Scientist: The target is a bacterial DUF402 domain-containing protein: MKYFEIVEAPEHKYAPRVKNWYGKIDVRDICIKKYPDLPKRELFVIESSEKTIFTDIILFPFLLLSPNVMDVIKMHHERCFYREVILLDQLNGKSELYYLPVFDETEKLLIRNREDLMQEEEVNLKKEIFWIRDSFKRHTIISLELAESLLWREITGLGIKEVKLYTN

The starting minibinder is: MSYSFTATIFQVKEDGEPVFAVVVDVRSDDGEEYPLKVVDLYSDGSVKPFPPLPILRGSSSALRELLSFLDDVVAFLRRVLRKRRR

Co-folded model of the target and the binder:
């Protein structure tokens, strides 16, 4: 099965910049094990300008998804874990609702770098979105079917990079 | 020499611009890797390839593999565009 990594898109240079996440949410707690301890709703003030675009996908300081994206993911997944995040734009006098998703994460899968000498059969997972940790980086991986659904719905702030996965 | 190709797809929103831009990371088994912007795709399904495509050290088999890979990516994106139109 073909998979993609969600990557930064050009629109992200205009994404809202969360100012005060430090001390409110510890990035290390954004995992299934710690999910019950995450606040059910959190408010963040953003740094913004006239050019700020509230993209459907925000990557920094952590993954945030618009309701439109979350609705698409719910069509593809039986169970979704998420918390509410409100981004307050004081400069422009508005607020936007996002979701902080919490996906399954594994270190058992690797993203293939370059080696086609290991033309092993690719892993066929039943999950359509999940996290892979490769050294110190967390990668958000989506299936071809979810990628098509997101592209079809004109999701903003979406860059997808094709990846091949294998078990180590 | 063999090559592997990895596509990155970006959605573009500006008027008069392509709808999708495709960048391919080309990696040789010597470990060299470089990005190559290869295709812009427009809302009507038309494509604009970026010349020159033959940066694969003159290998005709590698070029055929790249073109086949790109055909698959473009076919996928054209399917997405058809779904947007209902």
């Amino acid at each position: 099965m073909k998979y993609f990594e969600i990557v930064e898109a050009p629109e992200h240079k205009y994404a809202p910049r969360v100012k005060n996440w430090y001390g409110k949410i510890d990035v290390r707690d954004i995992c299934i094990k710690k999910y019950p301890d995450l606040p059910k709703r959190e408010l963040f003030v953003i740094e913004s300008s006239e050019k700020t675009i509230f993209t459907d996908i925000i990557l920094f300081p952590f993954l945030l998804l618009s309701p439109n994206v979350m609705d698409v993911i719910k069509m593809h997944h039986e169970r979704c874990f998420y918390r509410e995040v409100i981004l307050l734009d004081q400069l422009n006098g508005k607020s936007e609702l996002y979701y902080l998703p919490v996906f399954d994460e594994t270190e058992k899968l690797l993203i293939r770098n370059r080696e086609d000498l290991m033309q092993e059969e690719e892993v066929n997972l039943k999950k359509e979105i999940f996290w892979i940790r490769d050294s110190f980086k967390r990668h958000t991986i989506i299936s071809l079917e979810l990628a098509e659904s997101l592209l079809w719905r004109e999701i903003t702030g979406l860059g997808i990079k094709e990846v091949k996965l294998y078990t180590n | 020499m063999s090559y592997s190709f990895t596509a990155t797809i970006f959605q573009v929103k500006e008027d008069g611009e392509p709808v999708f831009a495709v960048v391919v990371d080309v990696r040789s088994d010597d470990g060299e890797e470089y990005p190559l912007k290869v295709v812009d795709l427009y809302s009507d399904g038309s494509v604009k390839p970026f010349p020159p495509l033959p940066i694969l050290r003159g290998s005709s088999s590698a070029l055929r593999e790249l073109l086949s890979f790109l055909d698959d990516v473009v076919a996928f994106l054209r399917r997405v565009l058809r779904k947007r139109r209902r």

Where do they meet?

Colleague: The binder's first strand pairs with the target strand around Ile160 and Glu162, while its helix lies against target Leu144, Glu148, Leu151 and Trp152. Target Glu154 sits in an adjoining loop. All structures and outcomes here are computed, not measured.

Scientist: Quick check on the binder swaps Gln11→Lys and Leu77→Val: gain, loss, or wash?

Colleague: A predicted loss. Binder Gln11, on the first strand, rests against target Glu154 and hydrogen-bonds to the Ile155 backbone, while Leu77 in the binder's helix only grazes target Leu151. The candidate has no reliable pose, so its new contacts are unknown.

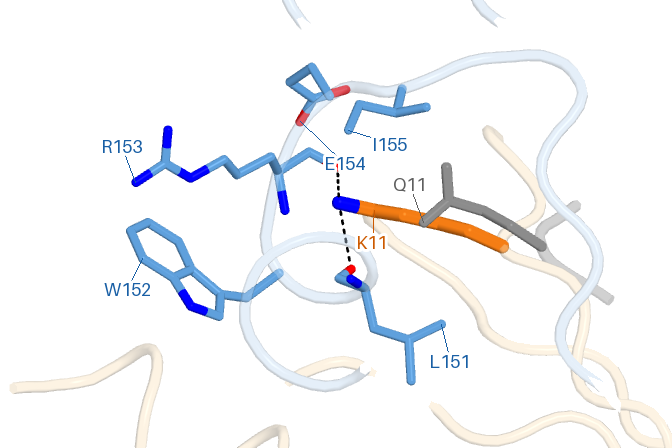
Gln11→Lys near target Glu154 and Ile155, with the old side chain gray, the new one orange and target residues blue. Dashes in these pictures mark polar contacts in a single prediction; the text goes by what most predictions agree on, which may be fewer bonds.

Scientist: Does a candidate with Ser2→Lys, Ser4→Gln, Phe76→Leu and Arg84→Tyr lose or gain affinity relative to the start?

Colleague: It loses predicted affinity, and its placement is uncertain. Neither binder serine has a steady partner, but Phe76 covers target Leu144, Glu148 and Leu151. Binder Arg84, just past the helix, hydrogen-bonds to the target's Leu151 backbone and lies against Trp152 and Glu154. Disturbing those two binder residues is the likelier cause.

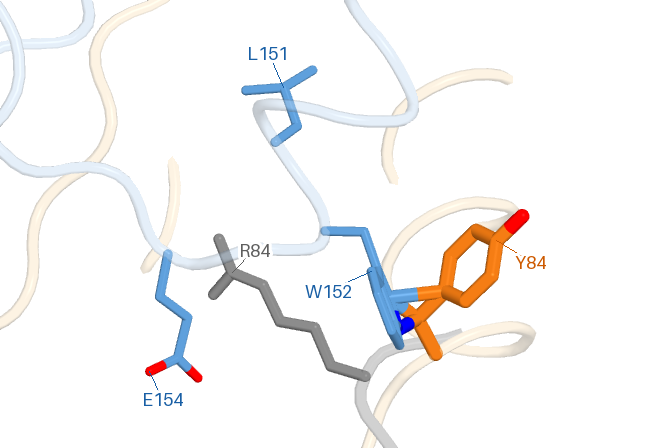
Arg84→Tyr beside target Leu151, Trp152 and Glu154.

Scientist: Does Gln11→Lys with Leu77→Phe leave binding unchanged?

Colleague: No, predicted binding goes down, with no dependable pose. Lysine at binder position 11 now accompanies a loss with either a smaller or a larger residue at 77. That casts suspicion on the lysine, despite the acidic target Glu154 nearby, but doesn't isolate it.

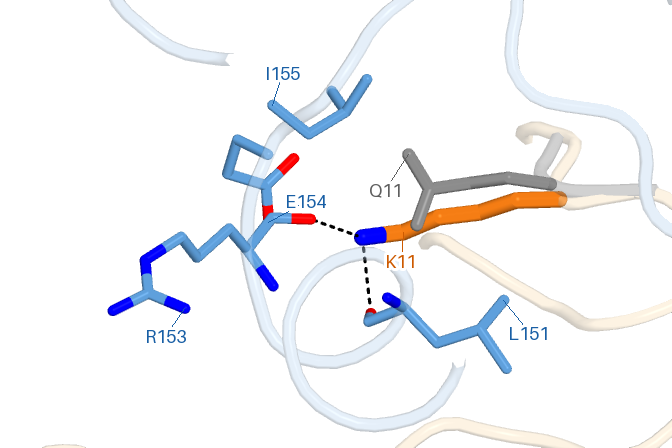
Gln11→Lys with target Leu151, Arg153, Glu154 and Ile155.

Scientist: True or false: Ser28→Tyr would outperform the starting design.

Colleague: False, the two are predicted to tie. Neither side chain at this spot on the binder's second strand steadily touches the target. Binder Lys13 loses its hydrogen bond and salt bridge to target Glu154, which suggests those are dispensable. The start remains the best design so far.

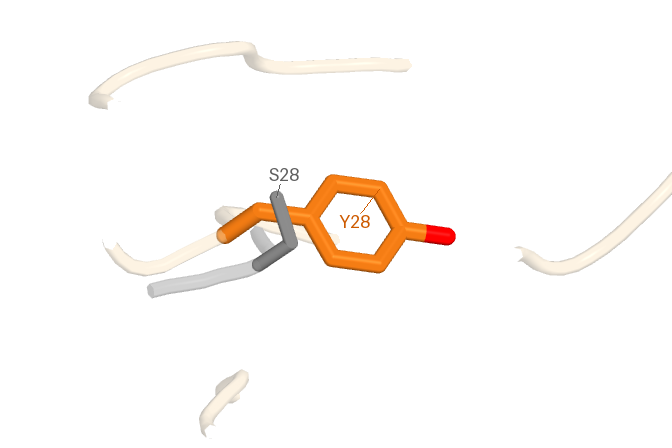
Ser28→Tyr, with no target residue close enough to draw.

Scientist: Gln11→Asn plus Arg84→Asn: gain, loss, or wash?

Colleague: A computed loss. Both original residues hydrogen-bond to the target backbone and touch its Glu154. Asparagine is polar too, but may be too short to make those bonds. Without a trustworthy pose, that remains an inference.

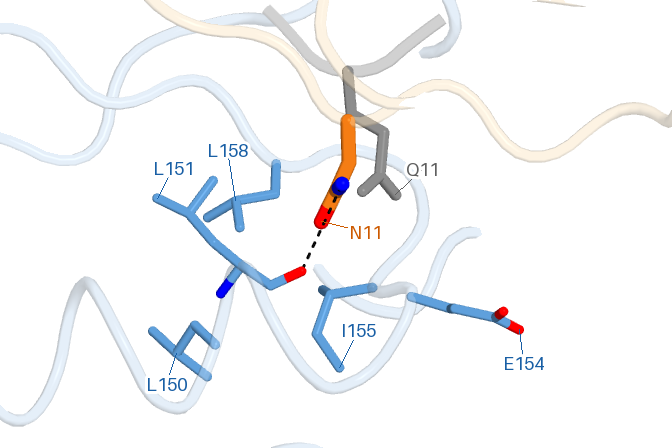
Gln11→Asn near target Glu154, Ile155 and Leu158.

Scientist: Tell me whether Pro18→Gln loses or gains affinity.

Colleague: It gains predicted affinity and becomes the best design so far. The contacts don't explain why: neither residue steadily engages the target, and binder Lys13 loses its hydrogen bond to target Glu154. Possibly the binder's second strand benefits from the backbone NH that proline lacks.

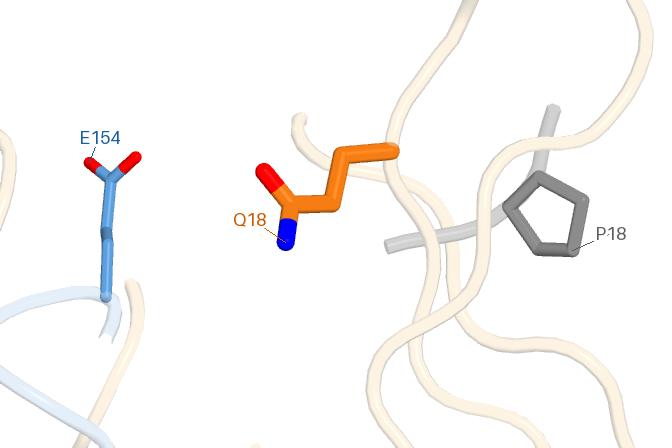
Pro18→Gln near target Glu154, with the old binder laid onto the new pose.

Scientist: With Gln18 carried forward, do Arg27→Val and Arg84→Glu leave binding unchanged?

Colleague: No, predicted binding falls sharply, and no convincing pose emerges. Binder Arg27, on the second strand, hydrogen-bonds to the backbone of target Asn113, which a valine side chain cannot do. Glutamate at binder position 84 would bring negative charge toward target Glu154. Either could hurt.

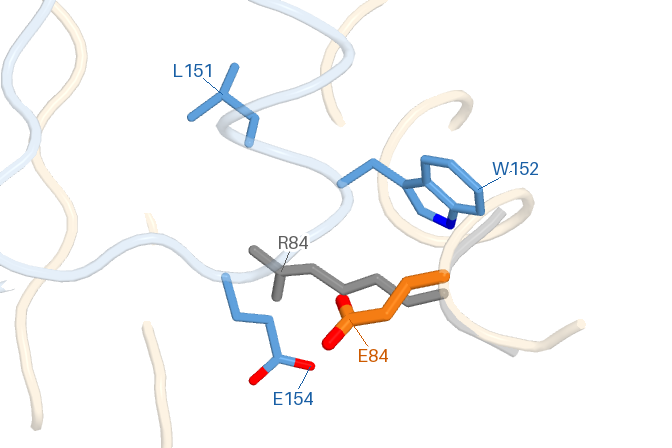
Arg84→Glu beside target Leu151, Trp152 and Glu154, with the variant laid onto the earlier design's pose.

Scientist: True or false: Glu33→Asn with Arg84→Gly would beat the best design so far.

Colleague: False, it is expected to underperform, and its pose is unresolved. Binder Glu33, on the third strand, has no lasting target contact, so suspicion falls on position 84. Glycine leaves no side chain there to cover target Trp152 or reach the Leu151 backbone.

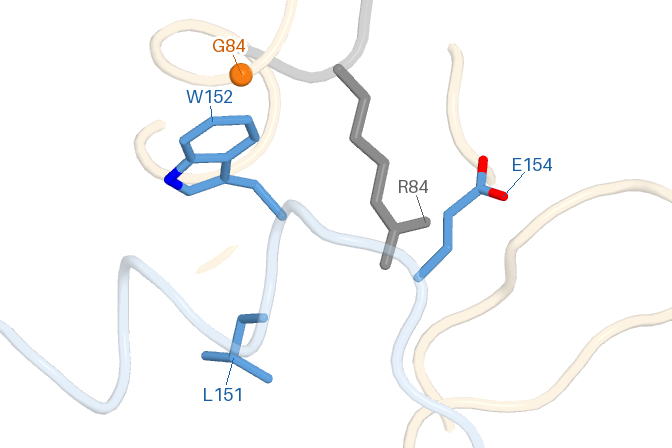
Arg84→Gly with target Leu151, Trp152 and Glu154.

Scientist: Quick check on Ala7→Leu and Phe10→Arg: gain, loss, or wash?

Colleague: A predicted wash, so neither first-strand swap is kept. Binder Leu7 retains the backbone hydrogen bond with target Glu162 and adds packing there, while Arg10 gives up phenylalanine's contacts with target Ala9, Pro10 and Gly159. Binder Phe5 and Thr6 gain hydrogen bonds to target Arg114 and Asn113 respectively, but binder Thr8 leaves target Lys161. These changes may cancel out.

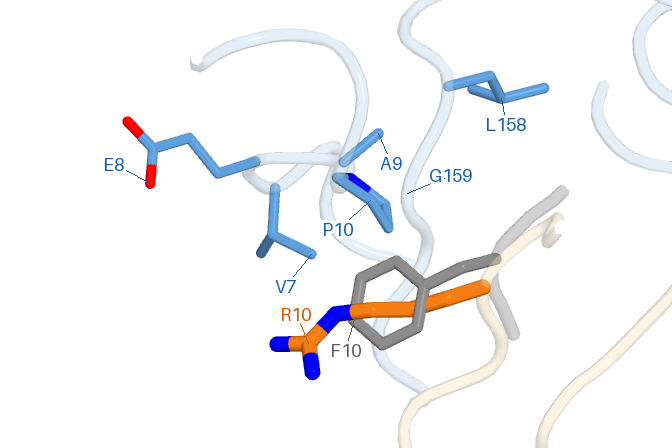
Phe10→Arg near target Ala9, Pro10 and Gly159.

Scientist: Does Thr8→Ala with Ile9→Leu lose or gain affinity?

Colleague: It loses a great deal of predicted affinity and cannot be placed reliably. Binder Thr8 leans on target Lys161, and binder Ile9 meets target Ile160 through both packing and a backbone hydrogen bond. Both swaps remove beta-branched residues, which favor strands, so the pairing may suffer.

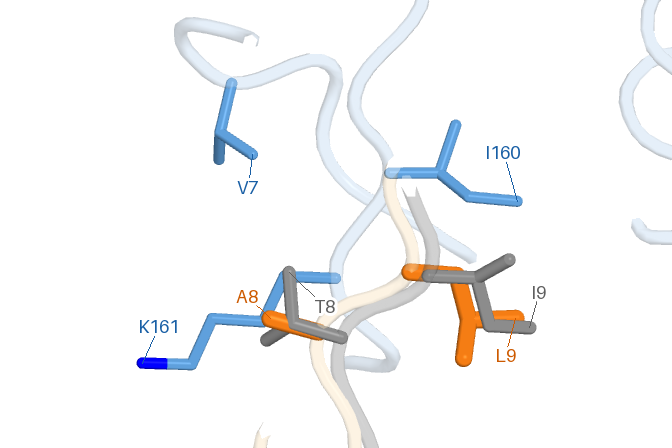
Thr8→Ala and Ile9→Leu with target Val7, Ile160 and Lys161.

Scientist: Do Phe76→Tyr and Arg84→Lys leave binding unchanged?

Colleague: No, modelled binding drops steeply, without a credible pose. Tyrosine may push a hydroxyl into the greasy patch at target Leu144 and Leu151. Lysine keeps arginine's charge but lacks its flat, hydrogen-bonding guanidinium group beside target Trp152. The two effects can't be separated.

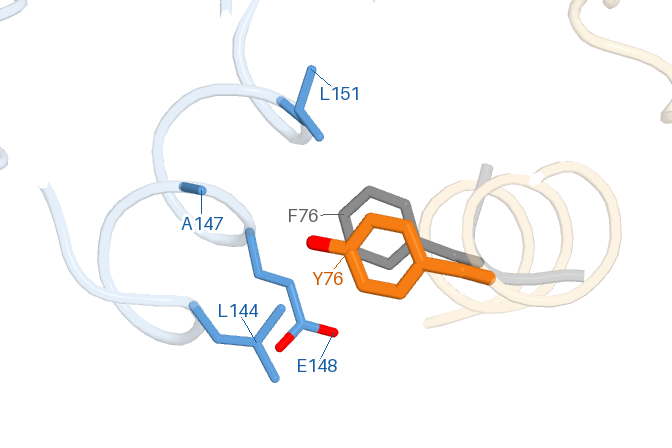
Phe76→Tyr among target Leu144, Ala147, Glu148 and Leu151.

Scientist: True or false: Ile9→Trp with Val80→Phe would outperform the best design so far.

Colleague: False, it is predicted to do far worse. Binder Ile9 sits against target Ile160, and Val80 in the binder's helix against target Leu151 and Trp152. Large rings may overcrowd these spots, though there is no firm pose to confirm it.

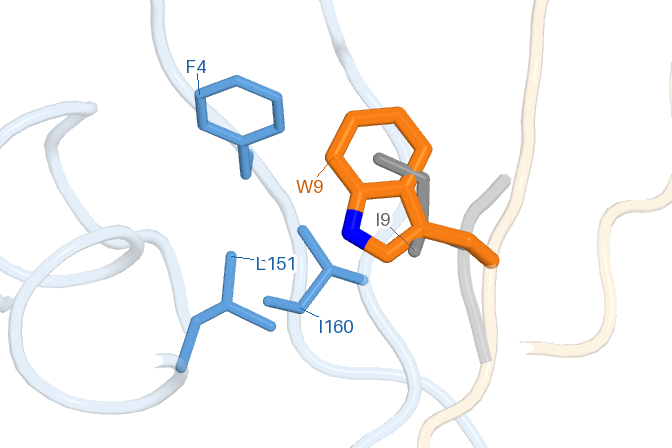
Ile9→Trp near target Phe4, Leu151 and Ile160.

Scientist: Ala7→Gln and Lys83→Val: gain, loss, or wash?

Colleague: A predicted gain, and both carry forward. Binder Gln7 keeps the backbone pairing with target Glu162, adds another hydrogen bond to it, and nestles against it and target Phe4. In the binder's helix, Val83 still touches target Trp152 but loses lysine's hydrogen bond there and its salt bridge to target Glu148. Glutamine's polar reach plausibly drives the gain, but it isn't tested alone.

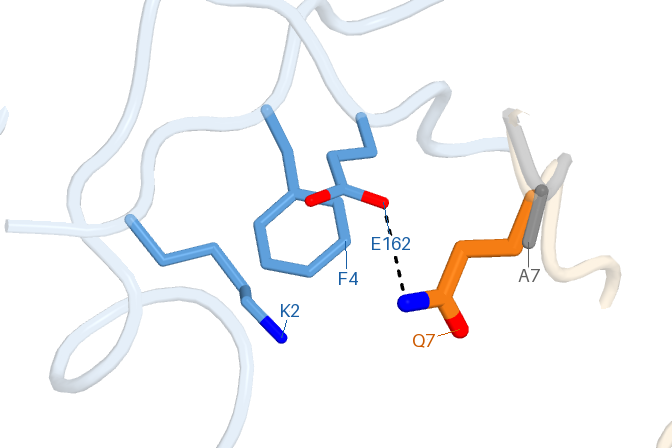
Ala7→Gln with target Lys2, Phe4 and Glu162.

Scientist: Does combining Phe10→Tyr, Gln11→Ala, Leu67→Asp and Val83→Lys lose or gain affinity?

Colleague: It gains computed affinity, making it the best design so far. Binder Tyr10 keeps the ring's contacts. Binder Ala11 gives up target Glu154 and Ile155 but keeps a backbone bond with target Leu158 and now packs there, so glutamine isn't essential. Binder Lys83 restores the salt bridge to target Glu148, and binder Asp25 regains one with target Lys161. Binder position 67 has no steady contact either way. No single swap can take the credit.

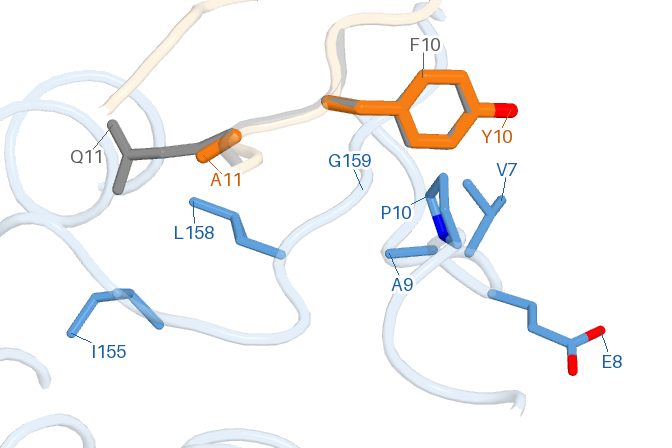
Phe10→Tyr and Gln11→Ala near target Ala9, Pro10, Ile155, Leu158 and Gly159.

Scientist: Do Tyr10→Leu and Val12→Glu leave binding unchanged?

Colleague: No, predicted binding goes up, and both are kept. Binder Leu10 holds on to target Pro10 but loses Ala9 and Gly159. Binder Glu12 touches target Pro10 as valine does, and binder Thr6 slips off target Lys161. These contacts don't account for the gain.

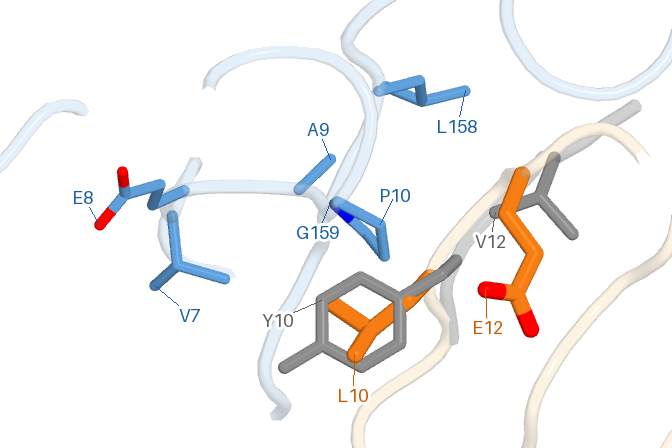
Tyr10→Leu and Val12→Glu near target Ala9, Pro10 and Gly159.

Scientist: Which design is best overall?

Colleague: That last candidate: MSYSFTQTILAEKEDGEQVFAVVVDVRSDDGEEYPLKVVDLYSDGSVKPFPPLPILRGSSSALRELDSFLDDVVAFLRRVLRKRRR

It carries Ala7→Gln, Phe10→Leu, Gln11→Ala, Val12→Glu, Pro18→Gln and Leu67→Asp, and is predicted to bind far better than the start, with a confidently modelled interface. Here binder Gln18 touches target Glu154 and hydrogen-bonds to the Ile155 backbone, as binder Gln11 does in the starting design.

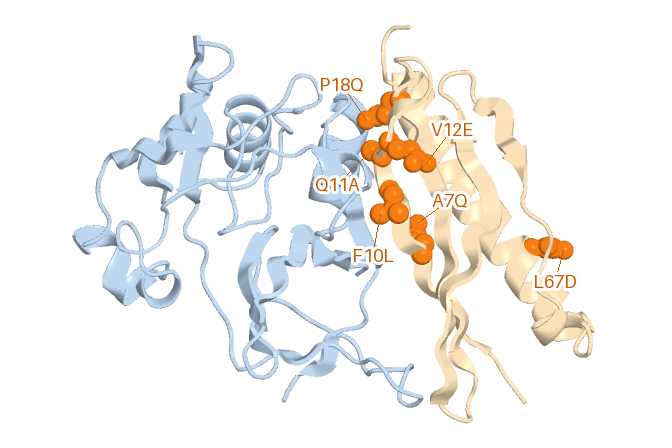
The final complex, with the target pale blue, the binder pale orange and side chains that differ from the start as orange spheres.

Scientist: So what does this target want from a binder?

Colleague: The predictions favor a strand whose backbone pairs with target Leu158, Ile160 and Glu162, using small Ala11, beta-branched Ile9 and polar Gln7 on the binder. Alongside, binder Thr8 and acidic Asp25 meet target Lys161, and binder Arg27 reaches target Asn113. Binder position 18 does better with glutamine than proline, and position 10 needs no aromatic ring.

Against the target helix, they favor the binder's hydrophobic Phe20, Phe76 and Val80 around target Leu151, with positive Lys83 and Arg84 covering target Trp152 and pairing with its Glu148 and Glu154. They disfavor lysine at binder position 11, bulky rings at 9 and 80 together, and removing beta-branching at 8 and 9. Every candidate replacing binder Phe76 or Arg84 also fares worse, though all these warnings come from combined swaps.